# Side-chain changes in a nanobody modelled against a DUF3861 protein

The target was the DUF3861 domain-containing protein from *Desulfobaculum bizertense*.

Target sequence: MKHTYRVALKELALSQKGAGRSLQFEFGSHDDVFAILERLSGNDALDEDTRAALIVGVKTLGSALLSNPKSPEMSQLLPHFKGLMMELKAVFTENP

Starting nanobody binder, numbered sequentially along the chain: EVQLVESGGGLVQAGGSLRLSCVASGIDIDDDVMAWYRQPPGNERDWVATIFMSFKEYADSVKGRFTVSRDNAKNTLYLQMNSLEPEDTATYYCWDADSAIWGQGTLVTVSS

Co-folded model of the target and the binder:
């Protein structure tokens, strides 16, 4: 099943410049991101904010990079993204 | 030597379905970025779909109608094409990112 998510980024009011600025975008994934985060919640090596940042970060990055991966801009990034995912897969798969 | 061989193309009526296969040899597709592209007659190759690990991404024009998948035991990439339209007529190619190799292509013709 494919999931569609909306990511919202809101600048907190403590900024002297642009307080309250925001953006949002949508992306799709075959992964249930919230189920993944719940499954990983017992991993004491990472706090919840770090875990969320990593999972949401790689899912959003992957969605962007893997849309037309042969494009000149994305093709240069693919080996690095692949390497990152192999390391992350090892970390999270071995601690399911 | 890396080799990709597409098959499963043919003539189909609008609204029909086809499943394309891309058999890989000389590489293990399990851990690679693989994609389907298509080249309509007289046009450039357009991106169709990508698979890598759990990631599956689709061009807007095929989203909801096409599904990319793989069978690692058979080292084979698939493209399931449903609700085909005449605009889907093209030669379909599989592509492997690590080797930068294309297959030879399989022709899909969708008649109205």

All structures and binding outcomes here were computed, not measured.

## 1. Positions 52, 54 and 58

The first variant changed phenylalanine 52 to aspartate, serine 54 to arginine and tyrosine 58 to aspartate. It was predicted to perform far worse against the target than the starting design, which remained the current lead.

No reliable binding arrangement emerged. In the binder's CDR2 loop, Phe52 had rested against target Leu66, Phe81, Lys82 and Met85, and Ser54 had hydrogen-bonded to target Asp31 and Lys59. Tyr58 had only grazed the target. A charge on that largely hydrophobic patch and a bulky cation beside Lys59 were both plausible liabilities.

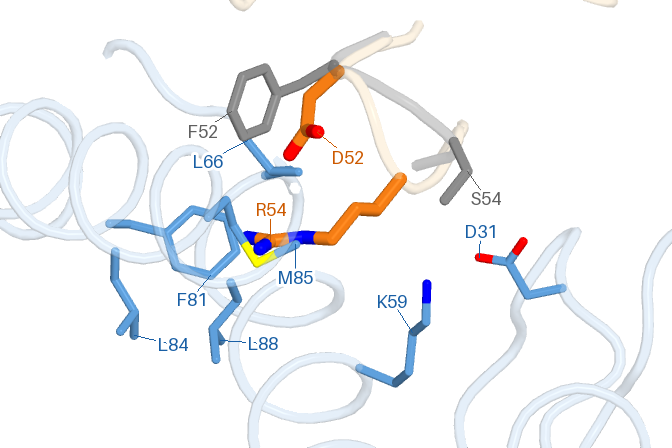
Phenylalanine 52 to aspartate and serine 54 to arginine, overlaid on the earlier pose near target Asp31, Lys59 and Phe81, with old side chains gray, new ones orange and target residues blue. Dashes in these pictures mark polar contacts in a single prediction; the text counts only contacts that most of the models share.

## 2. Positions 52 and 54

Changing phenylalanine 52 to serine and serine 54 to lysine made the binder far worse at holding the target, according to the prediction.

The complex could not be modelled with confidence. Serine offered little to replace the aromatic ring, while lysine may have been repelled by target Lys59. Either change could have been responsible.

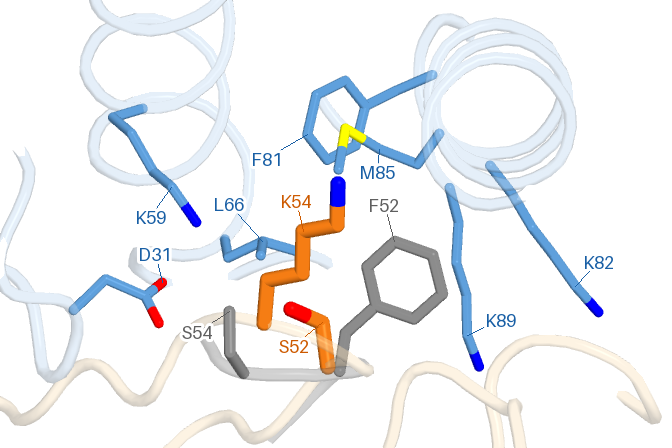
Phenylalanine 52 to serine and serine 54 to lysine, overlaid on the earlier pose near target Lys59, Leu66 and Phe81.

## 3. Positions 32, 55 and 98

The variant combining aspartate 32 to asparagine, phenylalanine 55 to serine and aspartate 98 to tryptophan was predicted to bind far worse and was dropped.

Its placement was uncertain. Binder Asp32 in CDR1 and Asp98 in CDR3 had formed salt bridges with target Lys82, and Phe55 in CDR2 had covered target Lys59, Gly62, Leu66, Phe81 and Met85. The charges and the ring disappeared together, so their effects could not be separated.

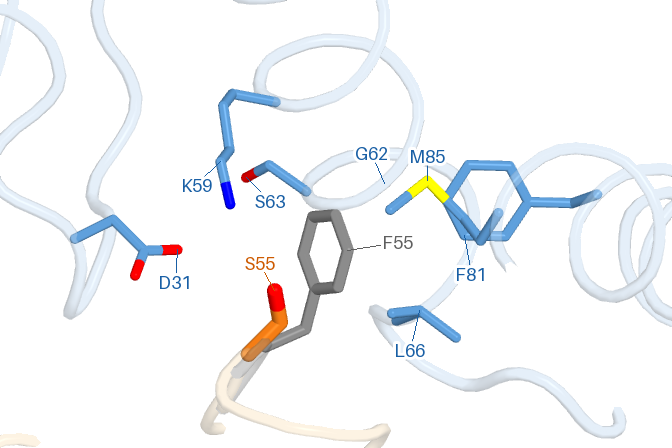
Phenylalanine 55 to serine, overlaid on the earlier pose near target Gly62, Leu66 and Phe81.

## 4. Position 57

The sequence changing glutamate 57 to aspartate was predicted to bind the target far more loosely.

Binder Glu57 in CDR2 had hydrogen-bonded to target Ser63 and lain against Ser63 and Leu66. The variant gave no dependable structure, but the shorter side chain may have drawn its charge unfavorably close to the nonpolar leucine.

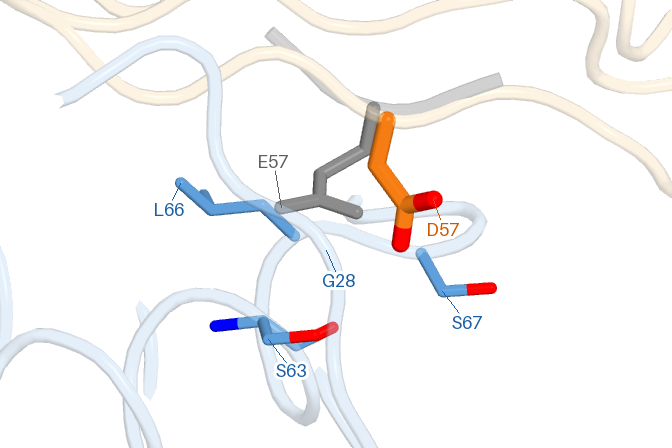
Glutamate 57 to aspartate, with target Ser63, Leu66 and Ser67.

## 5. Positions 53 and 54

Next came methionine 53 to threonine with serine 54 to glutamate. The pair was predicted to hurt binding severely.

The binding geometry was unresolved. Threonine may have been too short to preserve the contact between binder Met53 and target Met85. Glutamate could in principle pair with target Lys59, but also risked repulsion from target Asp31, whereas the neutral serine had bonded to both.

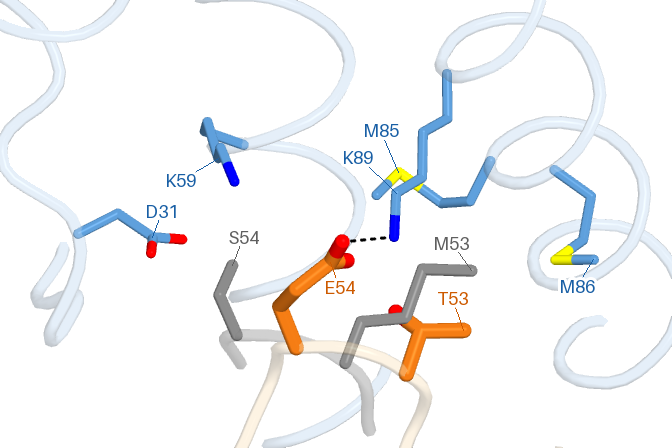
Methionine 53 to threonine and serine 54 to glutamate, with target Asp31, Lys59 and Met85.

## 6. Positions 50, 55 and 95

A variant changing threonine 50 to valine, phenylalanine 55 to glutamine and tryptophan 95 to glutamate was predicted to perform far worse than the current lead.

No convincing complex was obtained. Binder Thr50 in CDR2 had hydrogen-bonded to the backbone of target Leu66, using a hydroxyl that valine lacks. Trp95 in CDR3 had lain against target loop residues Pro69 and Lys70. Losing its ring along with that of Phe55 probably removed substantial nonpolar contact.

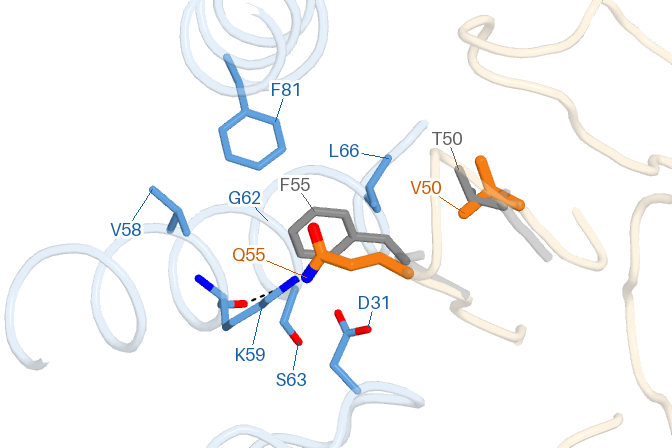
Threonine 50 to valine and phenylalanine 55 to glutamine, with target Lys59, Leu66 and Phe81.

## 7. Position 52

According to the prediction, phenylalanine 52 to leucine made the binder worse at holding the target.

Although leucine kept the position hydrophobic, the binder could not be placed reliably. This isolated change suggested that the helical patch around target Phe81 and Met85 favored the size or flat face of an aromatic ring.

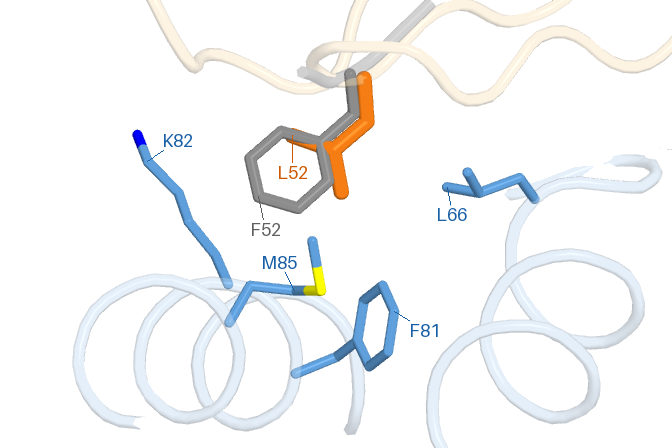
Phenylalanine 52 to leucine, with target Leu66, Phe81, Lys82 and Met85.

## 8. Position 32

The aspartate 32 to asparagine variant was predicted to bind better and became the current lead.

The salt bridge to target Lys82 gave way to a hydrogen bond with the same residue. That exchange did not itself explain the gain, although a neutral amide may have eased repulsion among the binder's nearby aspartates. The result pointed to the other changes as the likely problem in variant 3.

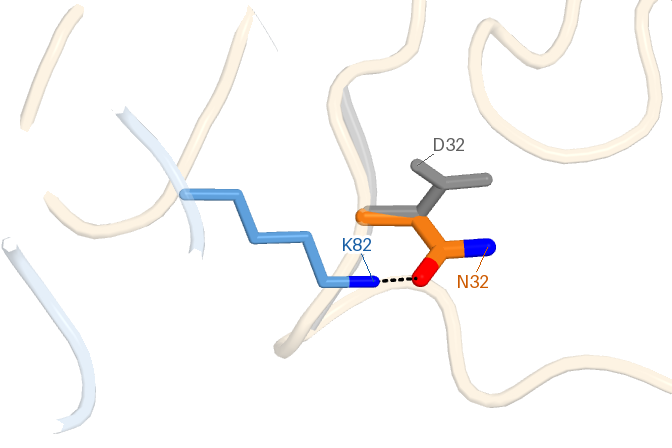
Aspartate 32 to asparagine, with target Lys82.

## 9. Positions 31 and 55

The sequence changing aspartate 31 to serine and phenylalanine 55 to aspartate was predicted to bind more loosely than the current lead.

In CDR1, Ser31 made a backbone hydrogen bond to target Lys82, which its predecessor had only brushed. Binder Asp55 gained a salt bridge to target Lys59 but sat near the like charge of target Asp31. The ring's contacts vanished, as did that between binder Met53 and target Met85. The new polar bonds apparently did not offset these costs.

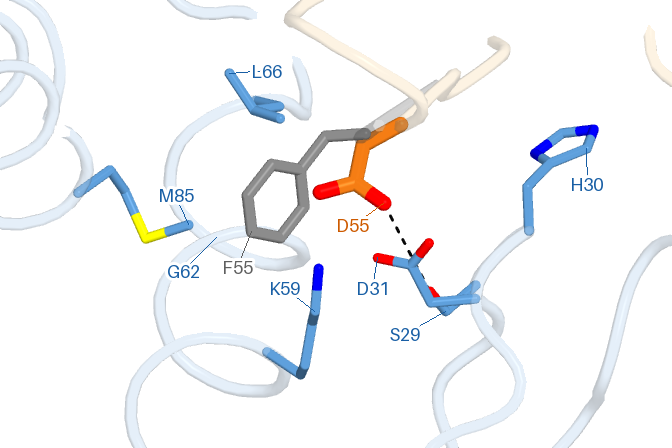
Phenylalanine 55 to aspartate, with target Asp31, Lys59 and Leu66.

## 10. Positions 56 and 100

The next changes were lysine 56 to leucine and alanine 100 to aspartate. Together they were predicted to help binding, and both entered the current lead.

Leu56 in CDR2 kept the lysine's contact with target His30 and added a backbone hydrogen bond to it. In CDR3, where Ala100 had made no lasting contact, Asp100 formed a salt bridge with target Lys70. Binder Asp98 also settled against target Lys82. Both changes made the binder less positive, which plausibly suited this lysine-rich surface, but neither was tested alone.

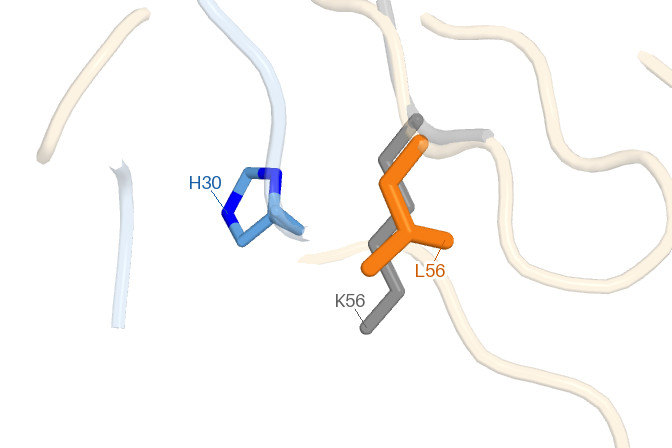
Lysine 56 to leucine, with target His30.

## 11. Positions 31, 35 and 55

With aspartate 31 to isoleucine, alanine 35 to histidine and phenylalanine 55 to glycine, the binder was predicted to perform far worse than the current lead.

The modelled arrangement was unreliable. In the current lead, binder Asp31 touched target Met86 and bonded to Lys82 through its backbone, while Ala35 scarcely reached target Pro69. Histidine may have crowded that spot, and glycine left nothing to fill the space of Phe55.

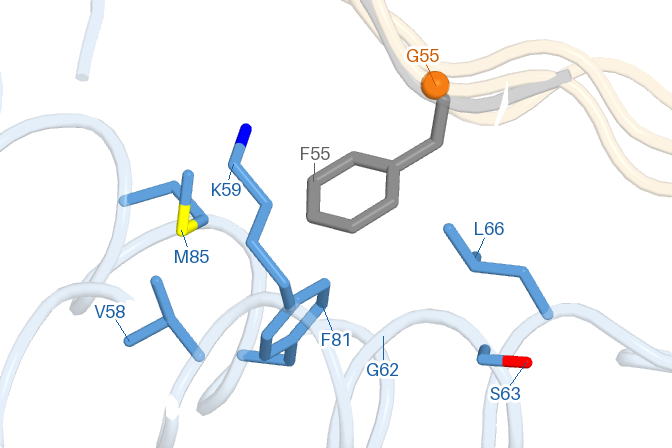
Phenylalanine 55 to glycine, overlaid on the earlier pose near target Gly62, Leu66 and Phe81.

## 12. Positions 55 and 95

Changing phenylalanine 55 to glutamate and tryptophan 95 to glutamine left the binder far less able to hold the target in the prediction.

Binder Glu55 touched target Leu66 and formed a salt bridge with Lys59, but lay near the negatively charged target Asp31. Gln95 made no persistent contact, and framework Tyr37 lost its hydrogen bonds to target Asn68 and Lys70. New contacts elsewhere, including binder Met53 with target Lys89, suggested that the interface had shifted without these rings.

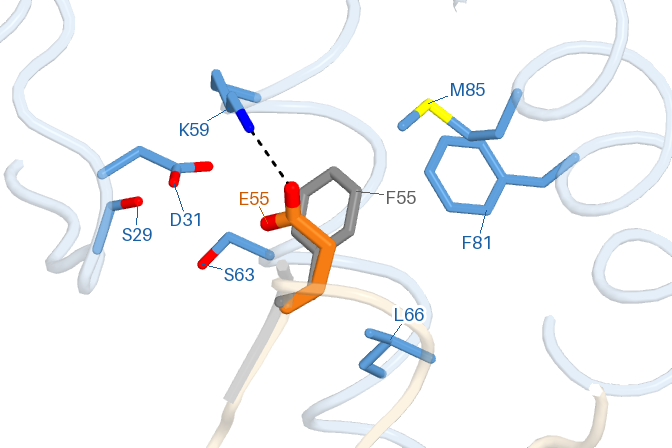
Phenylalanine 55 to glutamate, with target Asp31, Lys59 and Leu66.

## 13. Position 99

The serine 99 to threonine variant brought no appreciable gain or loss in predicted binding and was not retained.

Neither residue at this CDR3 position engaged the target consistently, so the added methyl group presumably had little to act on.

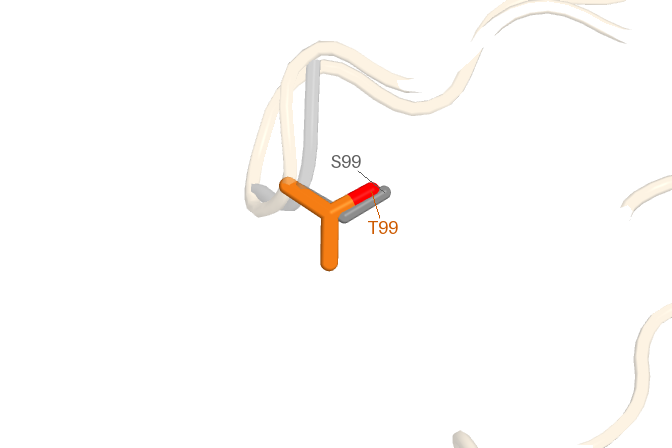
Serine 99 to threonine, with no target residue close enough to be drawn.

## 14. Position 55

The sequence changing phenylalanine 55 to glutamine was predicted to bind more loosely.

Binder Gln55 hydrogen-bonded to the backbone of target Lys59 and still touched Gly62 and Leu66, but no longer reached Phe81 or Met85. Binder Ser54 lost its bond to Lys59, and binder Asp31 and Thr50 lost contact with target Met86 and Pro69, respectively. As glutamine is uncharged, the result suggested that losing the ring was costly even without charge repulsion.

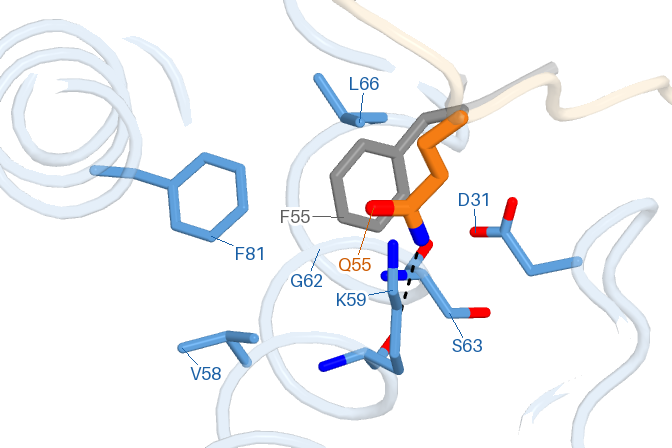
Phenylalanine 55 to glutamine, with target Lys59, Gly62, Leu66 and Phe81.

## 15. Position 31

Aspartate 31 to alanine was examined next. It left predicted binding about the same, and the current lead stood.

Binder Ala31 lost the contact with target Met86 but preserved the hydrogen bond to Lys82. That bond came from the binder's backbone, which probably made the acidic side chain dispensable.

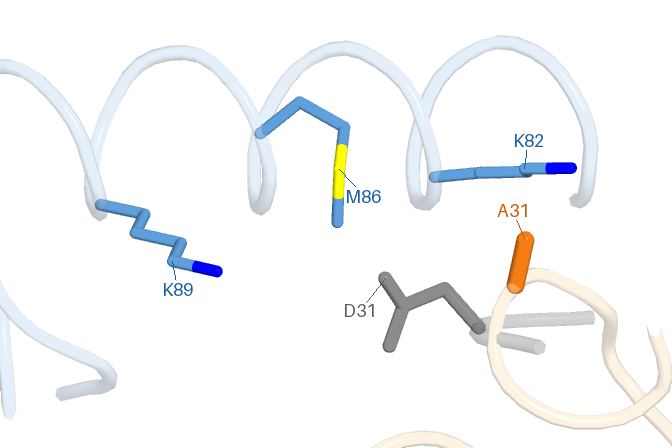
Aspartate 31 to alanine, with target Lys82 and Met86.

## 16. Positions 50, 95 and 97

The variant changing threonine 50 to isoleucine, tryptophan 95 to proline and alanine 97 to aspartate was predicted to perform far worse than the current lead.

Binder Ile50 still touched target Leu66 but lost the bond to its backbone and the contact with Pro69. Pro95 did not engage the target, and Asp97, like the alanine, only skimmed target Leu78. Binder Tyr37 also lost its bond to target Asn68. New salt bridges from binder Asp31 and Asp46 to target Lys89 and Lys70, respectively, apparently could not compensate for a weakened hold on the target loop.

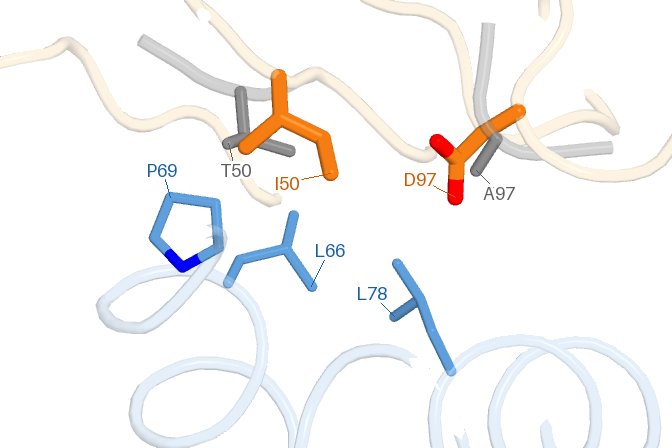
Threonine 50 to isoleucine and alanine 97 to aspartate, with target Leu66, Pro69 and Leu78.

## 17. Positions 29, 33 and 57

Isoleucine 29 to valine, valine 33 to isoleucine and glutamate 57 to valine together made the binder better at holding the target, according to the prediction. All three passed into the current lead.

Binder position 29 stayed out of steady contact. In CDR1, the larger Ile33 kept the contact with target Leu66 and also reached Leu78. Binder Val57 lay against target Leu66 and Ser67, where glutamate had touched Ser63 and Leu66. Binder Asp31 lost contact with target Met86, and Asp98 fitted less closely against Lys82. Better nonpolar coverage of the leucines may have outweighed those losses, though no change could be credited individually.

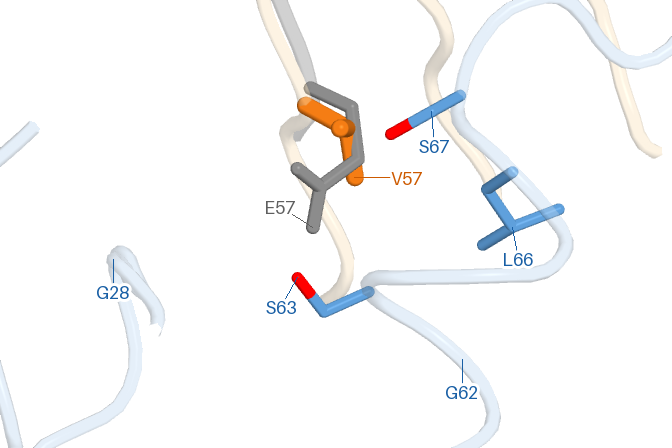
Glutamate 57 to valine, with target Ser63, Leu66 and Ser67.

## 18. Positions 52 and 100

The variant changing phenylalanine 52 to glutamine and aspartate 100 to glutamine was predicted to bind far worse and was discarded.

Binder Gln52 retained only the contact with target Met85, and Gln100 lost the salt bridge to target Lys70. Binder Asp30, Asp31 and Met53 gained contacts with target Lys89, while the backbone bond to Lys82 disappeared. This suggested a displaced interface, consistent with earlier replacements of Phe52.

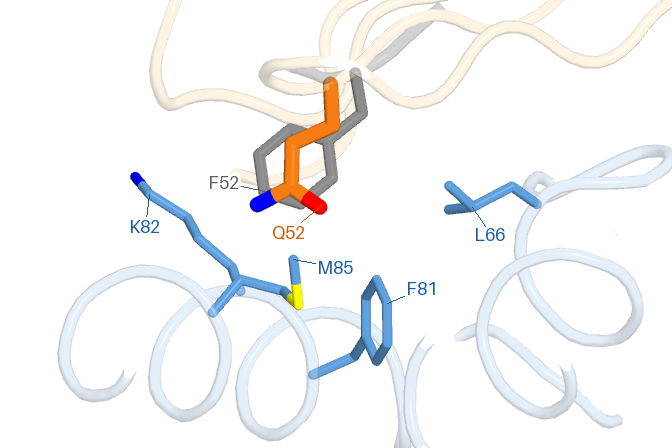
Phenylalanine 52 to glutamine, with target Leu66, Phe81, Lys82 and Met85.

## Final design and target preferences

Variant 17 was the best design overall, combining its own changes with those of variants 8 and 10. It was predicted to bind far better than the starting design, with moderate confidence in the modelled interface.

Final sequence: EVQLVESGGGLVQAGGSLRLSCVASGIDVDDNIMAWYRQPPGNERDWVATIFMSFLVYADSVKGRFTVSRDNAKNTLYLQMNSLEPEDTATYYCWDADSDIWGQGTLVTVSS

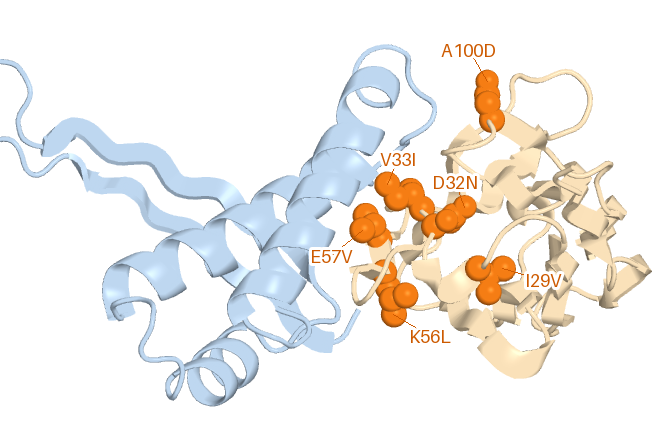
The final complex, with the target pale blue, the binder pale orange and side chains differing from the start as orange spheres.

The predictions favored aromatic rings at binder positions 52 and 55, covering target Leu66, Phe81 and Met85. Every variant that replaced either phenylalanine fared worse. Nonpolar Ile33, Leu56 and Val57 suited the surrounding surface, although each arrived with other changes. Binder Thr50, Trp95 and framework Tyr37, Trp47 and Trp102 held the target stretch from Leu66 to Lys70. The evidence for keeping the hydroxyl at 50 and the ring at 95 came only from combined changes.

Among polar contacts, the favored design had a small, neutral Ser54 between target Asp31 and Lys59, an amide at binder position 32 facing target Lys82, and aspartates at 98 and 100 paired with target Lys82 and Lys70. Binder positions 31 and 99 tolerated modest changes. The predictions argued against aspartate at 57, long charged side chains at 54 in the combinations tried, and, most consistently, giving up either central phenylalanine, even for a new hydrogen bond or salt bridge.